# Antibody variants against ribosomal protein bL12

The binder, an antibody Fv, covers two helical stretches and the loop between them on large ribosomal subunit protein bL12 from Akkermansia muciniphila. This surface mixes charged and hydrophobic side chains with exposed backbone.

Target sequence: MADINKIAEELGTLTILEAADLVKLLEEKWGVSAAAPVAAAGAAAAPAEAEEEKTEFNVVLTEAGANKIAVIKAVREVKAGLGLVDAKKLVEGTPAVILEAVSKDEANAAKAKLEEAGAKVDVK

Starting design: VH: QVQLVQSGAEVKKPGASVKVSCKASGYTFTDYVMHWVRQAPGQGLEWMGYIMPFDGDKKYNEKFRGKATMTSDTSASTAYMELSSLRSDDTAVYYCARELDSTASVAYWGQGTTVTVSS VL: DIVMTQSPSTLSASVGDRVTITCKASQDISKHLAWYQQKPGKAPKLLISDASTLQSGVPSRFSGSGSGTEFTLTISSLQPDDFATYFCQQVRSLPFTFGQGTKLEIK

In silico complex, binder last:
Amino acid sequence: MADINKIAEELGTLTILEAADLVKLLEEKWGVSAAAPVAAAGAAAAPAEAEEEKTEFNVVLTEAGANKIAVIKAVREVKAGLGLVDAKKLVEGTPAVILEAVSKDEANAAKAKLEEAGAKVDVK
Amino acid sequence: QVQLVQSGAEVKKPGASVKVSCKASGYTFTDYVMHWVRQAPGQGLEWMGYIMPFDGDKKYNEKFRGKATMTSDTSASTAYMELSSLRSDDTAVYYCARELDSTASVAYWGQGTTVTVSS
Amino acid sequence: DIVMTQSPSTLSASVGDRVTITCKASQDISKHLAWYQQKPGKAPKLLISDASTLQSGVPSRFSGSGSGTEFTLTISSLQPDDFATYFCQQVRSLPFTFGQGTKLEIK
């Protein structure tokens, strides 16, 4: 059967974008949401005929915190292809939009990475 | 004007090491990431890694981990690439190159340093 | 690693021709692609960043397009100075891999 420890080690080697892509693939394959199980969300909400779920999110860096260097590096890991000068400008110019129109899973993964570096982040 | 001037050509025997330098001018050295790219004779470009001179943080292409060591001297505005345990297939031109402001694409290149490894 | 595959490997064309070089990525790289020109014995020169952003000092006959996995570099009217080898590079994720190159020969 599957070796969960080996799988966990392999998952630990992924970039944040690769992890978000894997979550999307698994959700599609299994017909479930990894971030918010449909059954739990449905049970918490009364008859949920009212709202269509938002499918695109922005990641907003609201505060850089005490360790700006760590946040700058995290921004470069989250925002693909970004040069160091522009990463520094984003971190020094908070509030700043880091990602636009990404999936919920990508947004939450990015939020987690930025918060590990000491930043304050909103997903909108 | 941004300028990257690299050290001169080197001829080495297998097993030796070499340290290539890249002296930067015309910009604040610690504000930009420095990349290293190699090109074997008649071959394409290979990205080797980059160093962030501000704190010395580095990322290596795993192909070159253990072969290449990147360092920098911020007081001299100079980046270094040391290649160890040289083999004939390390014969190449080695370039330093600086990022653009907005992207990790590299706009400013050193002239290249030819390293020749022959027995 | 993201594999970047260029085509053709070699291209012969005449002055004045419209030339197209293609670069294909093994995964979605969005628009995080650069194009470089390299002449024999010289360092590469950045032509285009972010798939389509022309660099300062690069003639307007050069243009780039594409996103996702397929990208093109176009020279609208080939000039003698354009004899060179052209490389694409993705900067989406580490390691920042290059294509194998396209040698453009001018007749």
């Amino acid at each position: 059967m599957a070796d969960i420890n080996k799988i966990a080690e392999e998952l630990g080697t992924l970039t944040i974008l690769e992890a978000a892509d894997l979550v999307k693939l698994l959700e599609e394959k299994w017909g479930v949401s990894a971030a918010a199980p449909v059954a739990a969300a449905g049970a918490a909400a009364a008859p949920a005929e009212a709202e269509e779920e938002k499918t695109e999110f922005n990641v907003v860096l609201t505060e850089a915190g005490a360790n700006k260097i760590a946040v700058i590096k995290a921004v470069r890991e989250v925002k693909a292809g970004l040069g160091l000068v522009d990463a520094k400008k984003l971190v020094e110019g908070t509030p700043a939009v880091i990602l636009e129109a990404v999936s919920k899973d990508e947004a939450n993964a990015a939020k987690a990475k930025l918060e590990e570096a000491g930043a304050k982040v909103d997903v909108k | 004007q941004v300028q990257l001037v690299q050290s001169g050509a080197e001829v080495k025997k297998p097993g030796a090491s070499v340290k290539v330098s890249c002296k930067a001018s015309g910009y604040t050295f610690t504000d930009y990431v420095m990349h290293w790219v190699r090109q074997a004779p008649g071959q394409g470009l290979e990205w080797m890694g980059y160093i962030m001179p501000f704190d010395g943080d580095k990322k290596y292409n795993e192909k070159f981990r253990g072969k290449a060591t990147m360092t920098s001297d911020t007081s001299a505005s100079t980046a270094y690439m040391e290649l160890s345990s040289l083999r004939s297939d390390d014969t190449a031109v080695y370039y330093c190159a600086r990022e653009l402001d907005s992207t990790a694409s590299v706009a400013y290149w050193g002239q290249g340093t030819t390293v020749t490894v022959s027995s | 690693d993201i594999v970047m595959t260029q085509s053709p490997s070699t291209l012969s064309a005449s002055v004045g021709d419209r030339v197209t070089i293609t670069c294909k990525a093994s995964q979605d790289i969005s628009k995080h692609l650069a194009w470089y020109q390299q002449k024999p014995g010289k360092a590469p020169k950045l032509l285009i960043s972010d798939a389509s952003t022309l660099q300062s000092g690069v003639p307007s006959r050069f243009s780039g397009s594409g996103s996702g996995t397929e990208f093109t570099l176009t020279i609208s009217s080939l000039q003698p100075d354009d004899f060179a080898t052209y490389f694409c590079q993705q900067v989406r994720s580490l390691p920042f891999t290059f294509g194998q190159g396209t040698k453009l020969e001018i007749k």

Binding has not been measured: all structures and outcomes here come from structure prediction. HC and LC mark the binder's heavy and light chains, and numbering is sequential along each chain. Each trial is compared with the parent, the best design so far.

## HC methionine 52 to phenylalanine

Q: What happens when HC methionine 52, in CDR-H2, becomes phenylalanine?

A: The mutation is predicted to be deleterious. HC Met52 rests against target Lys73 and Leu84, whereas the variant cannot be placed reliably on the target. A rigid ring may fit poorly where a flexible chain lies.

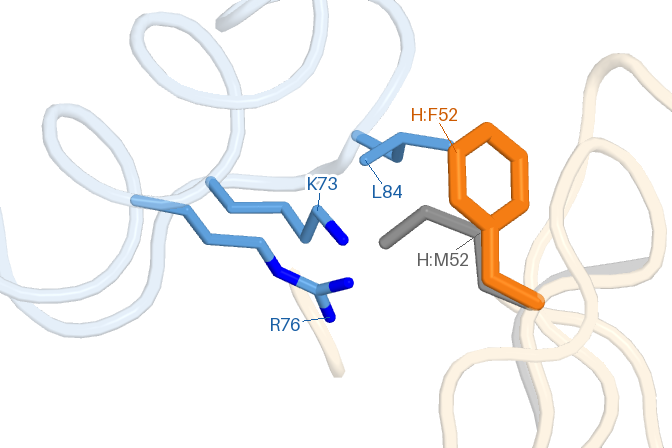
HC methionine 52 to phenylalanine, with the old side chain gray, the new one orange, and target Lys73, Arg76 and Leu84 blue. Each close-up shows one of several predicted models, with close polar atoms joined by dashes; only those that persist from model to model count as bonds in the text.

## HC serine 102 to proline

Q: How does changing HC serine 102 to proline, in CDR-H3, turn out?

A: The variant is a poorer predicted binder. HC Ser102 shares a backbone hydrogen bond with target Gly83. Proline lacks an amide hydrogen and restricts the backbone, which could disrupt that pairing, though the variant's pose is uncertain.

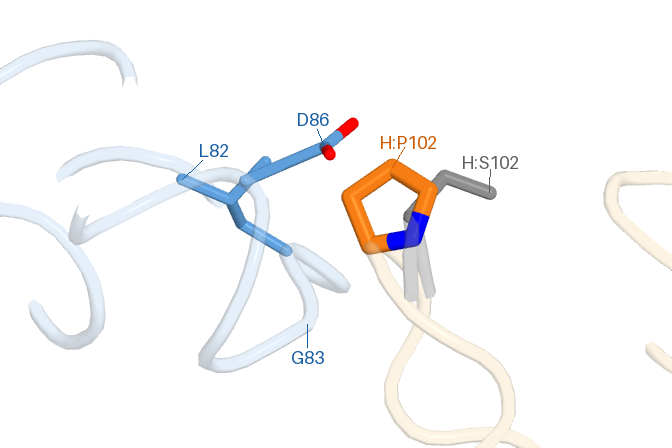
HC serine 102 to proline, overlaid on the parent's pose, with target Leu82, Gly83 and Asp86.

## HC valine 33 to aspartate and leucine 100 to serine

Q: What follows from pairing HC valine 33 to aspartate with HC leucine 100 to serine?

A: The pair is predicted to be strongly deleterious. HC Val33 lies against target Leu84, and HC Leu100 grazes target Gly83. No dependable pose emerges for the variant. A charge beside hydrophobic Leu84 may be costly, but neither mutation is tested alone.

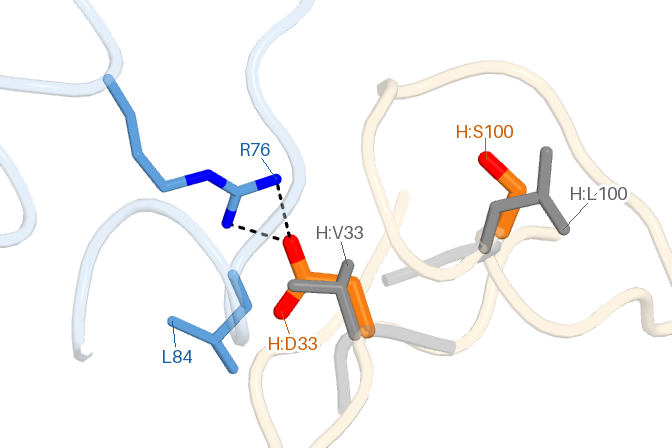
HC valine 33 to aspartate and leucine 100 to serine, with target Arg76 and Leu84.

## LC arginine 92 to histidine

Q: What does LC arginine 92 to histidine do in CDR-L3?

A: It gives a better predicted binder, which becomes the parent. Both side chains sit against target Ala80, so the contacts do not explain the gain.

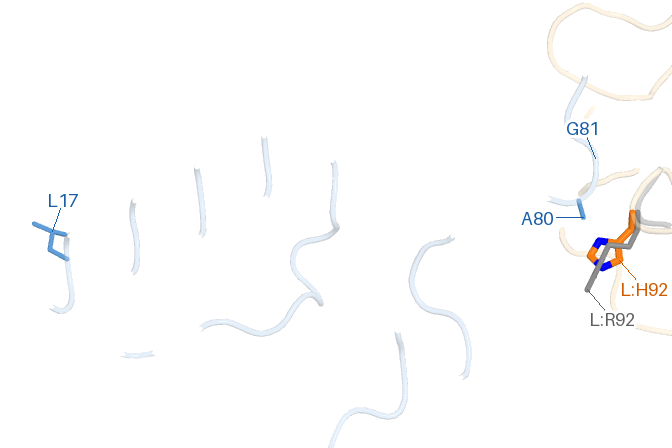
LC arginine 92 to histidine, with target Leu17, Ala80 and Gly81.

## HC alanine 104 to proline

Q: How does HC alanine 104 to proline fare in CDR-H3?

A: It is predicted to be beneficial and is carried forward. Alanine's backbone hydrogen bond to target Gly81 gives way to proline packing against Gly81 and Leu82. LC Val91 also loses its backbone bond to Gly81, while HC Tyr50 gains a hydrogen bond to target Arg76. The new contacts, perhaps with a stiffer loop, appear to outweigh the losses.

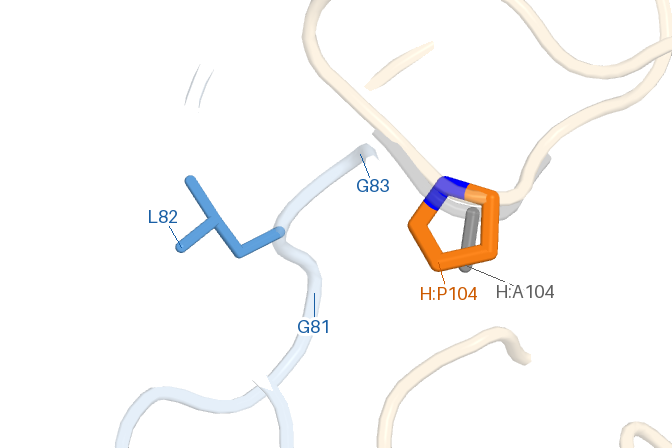
HC alanine 104 to proline, with target Gly81, Leu82 and Gly83.

## HC leucine 100 to phenylalanine and serine 102 to aspartate

Q: What if HC leucine 100 becomes phenylalanine and HC serine 102 becomes aspartate?

A: The result is a poorer predicted binder. HC Phe100 finds no lasting contact, where leucine brushes target Gly83. HC Asp102 keeps the backbone bond to Gly83 but presses against target Asp86. Repulsion between these acids is plausible, although the phenylalanine may contribute.

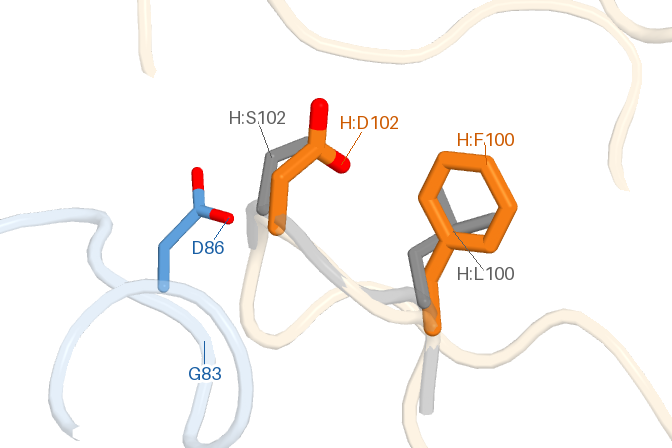
HC serine 102 to aspartate and leucine 100 to phenylalanine, with target Gly83 and Asp86.

## LC histidine 32 to methionine

Q: What is the effect of LC histidine 32 to methionine, in CDR-L1?

A: The predicted effect is deleterious. Methionine preserves the packing against target Ala80 and Gly81 but loses histidine's hydrogen bond to the Ala80 backbone. This suggests that the target loop prefers a well-placed polar partner.

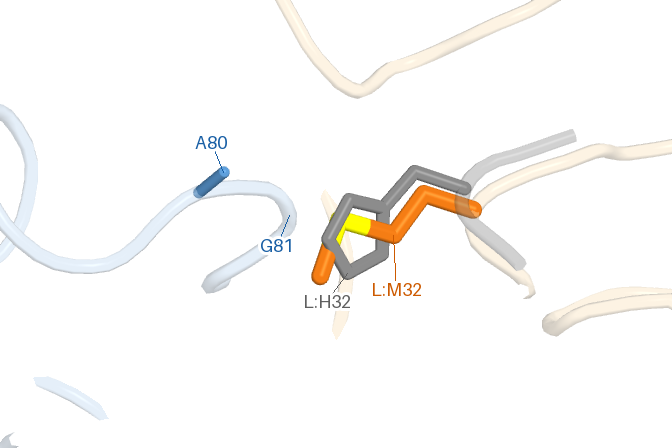
LC histidine 32 to methionine, with target Ala80 and Gly81.

## HC phenylalanine 54 to isoleucine and LC phenylalanine 96 to tyrosine

Q: How do HC phenylalanine 54 to isoleucine and LC phenylalanine 96 to tyrosine fare together?

A: They make a better predicted binder, and both join the parent. HC Phe54 contacts target Ile69 and Leu84, while isoleucine only skims Ile69. HC Met52 shifts its packing from target Arg76 to Leu84. Neither residue at LC position 96 touches the target consistently. The methionine's shift may help, but neither mutation can be credited alone.

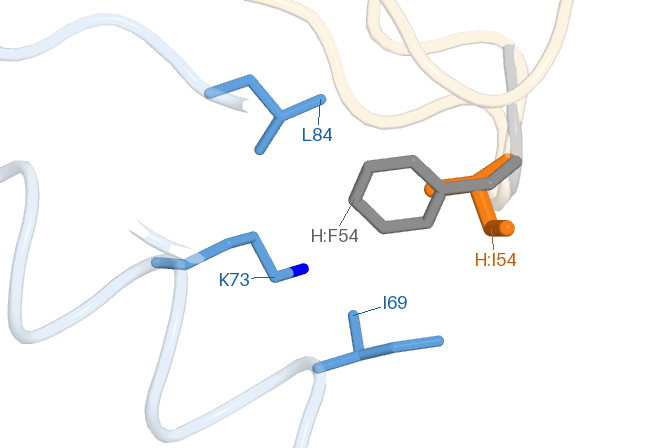
HC phenylalanine 54 to isoleucine, with target Ile69, Lys73 and Leu84.

## HC aspartate 55 to asparagine

Q: What comes of HC aspartate 55 to asparagine, in CDR-H2?

A: This variant is a far poorer predicted binder. The salt bridge to target Lys73 disappears, and asparagine lies against target Ile69 instead. HC Met52 loses its packing with Lys73 and Leu84, and LC His32 its hydrogen bond to target Ala80. Since the two side chains are similar in size, the charge probably anchors this region.

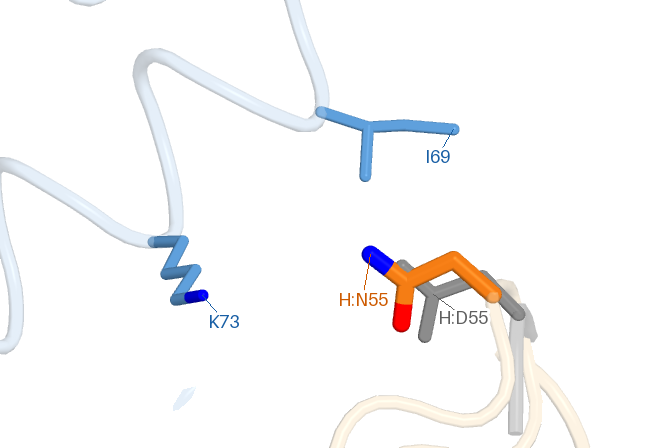
HC aspartate 55 to asparagine, with target Ile69 and Lys73.

## HC aspartate 101 to glutamate

Q: What does HC aspartate 101 to glutamate do in CDR-H3?

A: It is predicted to be neutral, and the parent keeps aspartate. Either acid packs against target Val85 and forms a backbone hydrogen bond with target Asp86, so the extra length seems to matter little.

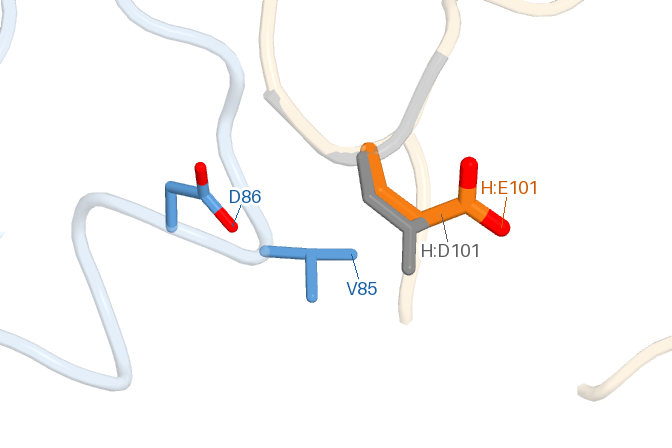
HC aspartate 101 to glutamate, with target Val85 and Asp86.

## HC tyrosine 32 to tryptophan and serine 102 to asparagine

Q: What happens with HC tyrosine 32 to tryptophan plus HC serine 102 to asparagine?

A: Together they are predicted to be deleterious. Tryptophan retains the contact with target Val85, and asparagine the backbone bond to target Gly83. HC Asp101 even adds a backbone bond to Val85, so the contacts leave the decline unexplained.

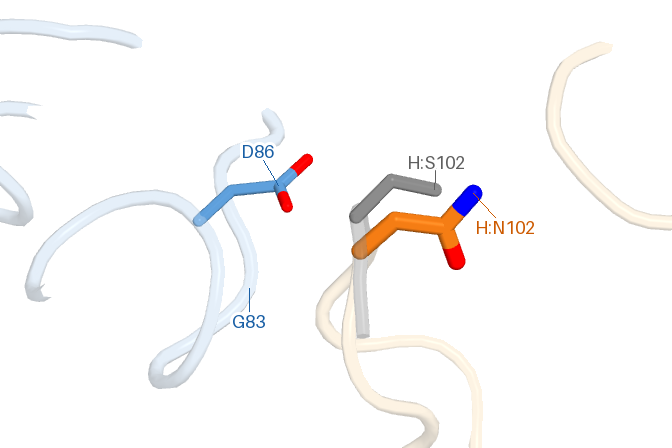
HC serine 102 to asparagine, with target Gly83 and Asp86.

## HC threonine 103 to leucine

Q: How does the design respond to HC threonine 103 to leucine?

A: It becomes a poorer predicted binder. Both residues only graze target Gly81, Leu82 and Gly83. However, HC Glu99 loses its hydrogen bond to the target Leu84 backbone, and HC Asp101 moves its backbone bond from target Asp86 to Val85. Leucine may therefore act indirectly, by reshaping CDR-H3.

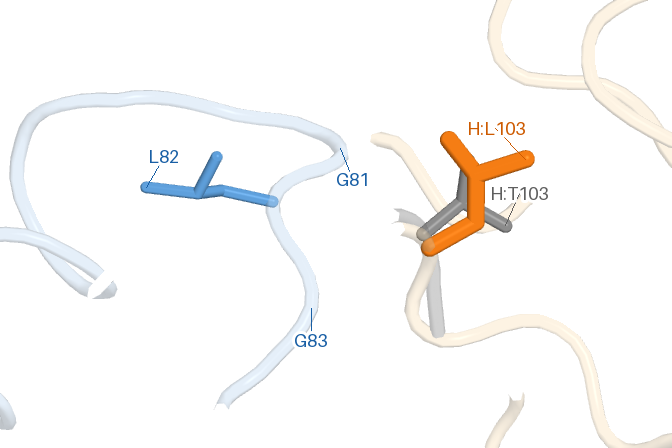
HC threonine 103 to leucine, with target Gly81, Leu82 and Gly83.

## HC aspartate 55 to methionine and LC histidine 32 to tyrosine

Q: What results from combining HC aspartate 55 to methionine with LC histidine 32 to tyrosine?

A: A strongly deleterious effect is predicted. Methionine trades the salt bridge with target Lys73 for contact with target Ile69. Tyrosine stays against target Ala80 and Gly81 but lacks histidine's hydrogen bond. HC Met52 also leaves Lys73, and HC Glu99 loses its bond to target Leu84. Both mutations echo earlier losses at these positions, so each may contribute.

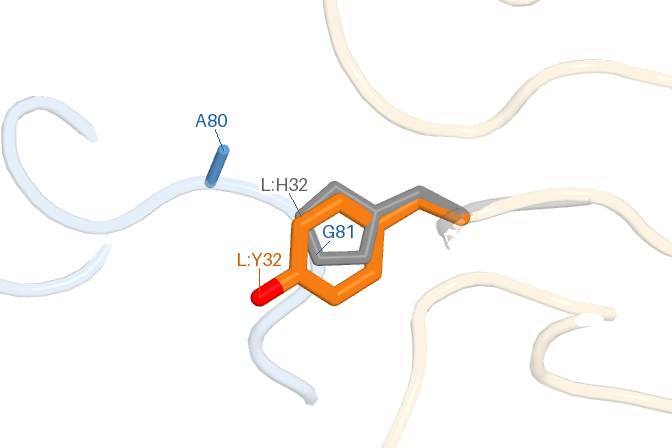
LC histidine 32 to tyrosine, with the parent overlaid on the variant's pose, beside target Ala80 and Gly81.

## HC aspartate 101 to arginine and serine 102 to tryptophan

Q: What if HC aspartate 101 becomes arginine and HC serine 102 becomes tryptophan?

A: The trial yields a much poorer predicted binder. Packing against target Val85 and the backbone bonds to target Asp86 and Gly83 persist. However, HC Arg101 sits near the positive target Lys89, and HC Glu99 loses its bond to target Leu84. Repulsion, added bulk or both could be responsible.

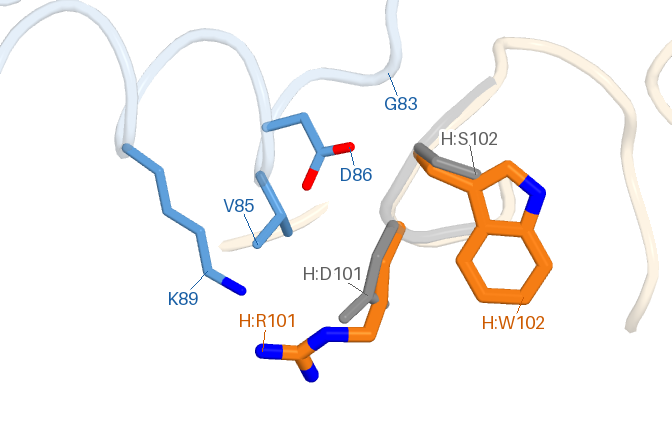
HC aspartate 101 to arginine and serine 102 to tryptophan, with target Gly83, Val85, Asp86 and Lys89.

## The resulting design

The best design is a far better predicted binder than the start. It carries HC phenylalanine 54 to isoleucine, HC alanine 104 to proline, LC arginine 92 to histidine and LC phenylalanine 96 to tyrosine.

Final design: VH: QVQLVQSGAEVKKPGASVKVSCKASGYTFTDYVMHWVRQAPGQGLEWMGYIMPIDGDKKYNEKFRGKATMTSDTSASTAYMELSSLRSDDTAVYYCARELDSTPSVAYWGQGTTVTVSS VL: DIVMTQSPSTLSASVGDRVTITCKASQDISKHLAWYQQKPGKAPKLLISDASTLQSGVPSRFSGSGSGTEFTLTISSLQPDDFATYFCQQVHSLPYTFGQGTKLEIK

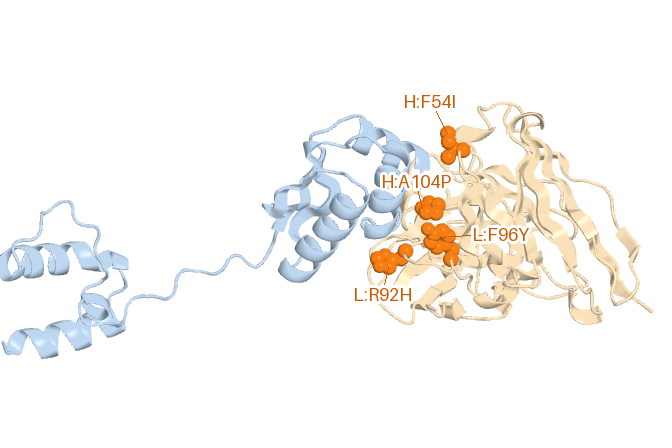
The final complex, with the target pale blue, the binder pale orange and side chains that differ from the start as orange spheres.

## What this target wants from a binder

The predictions favor acids facing the target's basic residues: HC Asp55 and Asp57 at Lys73, and HC Glu99 at Arg76, which HC Tyr50 also hydrogen bonds. Of these, only Asp55 is tested directly. Hydrophobic packing comes from HC Val33 and Met52 on target Leu84, and HC Tyr32 on target Val85.

Along the target loop, they favor proline at HC 104, histidine at LC 92 and a hydrogen-bonding histidine at LC 32. Backbone pairing is served by serine at HC 102 and either acid at HC 101.

They disfavor removing the charge at HC 55, and introducing phenylalanine at HC 52, proline at HC 102 or leucine at HC 103. Less certainly, paired mutations argue against a charge beside target Leu84 and like charges near target Asp86 or Lys89.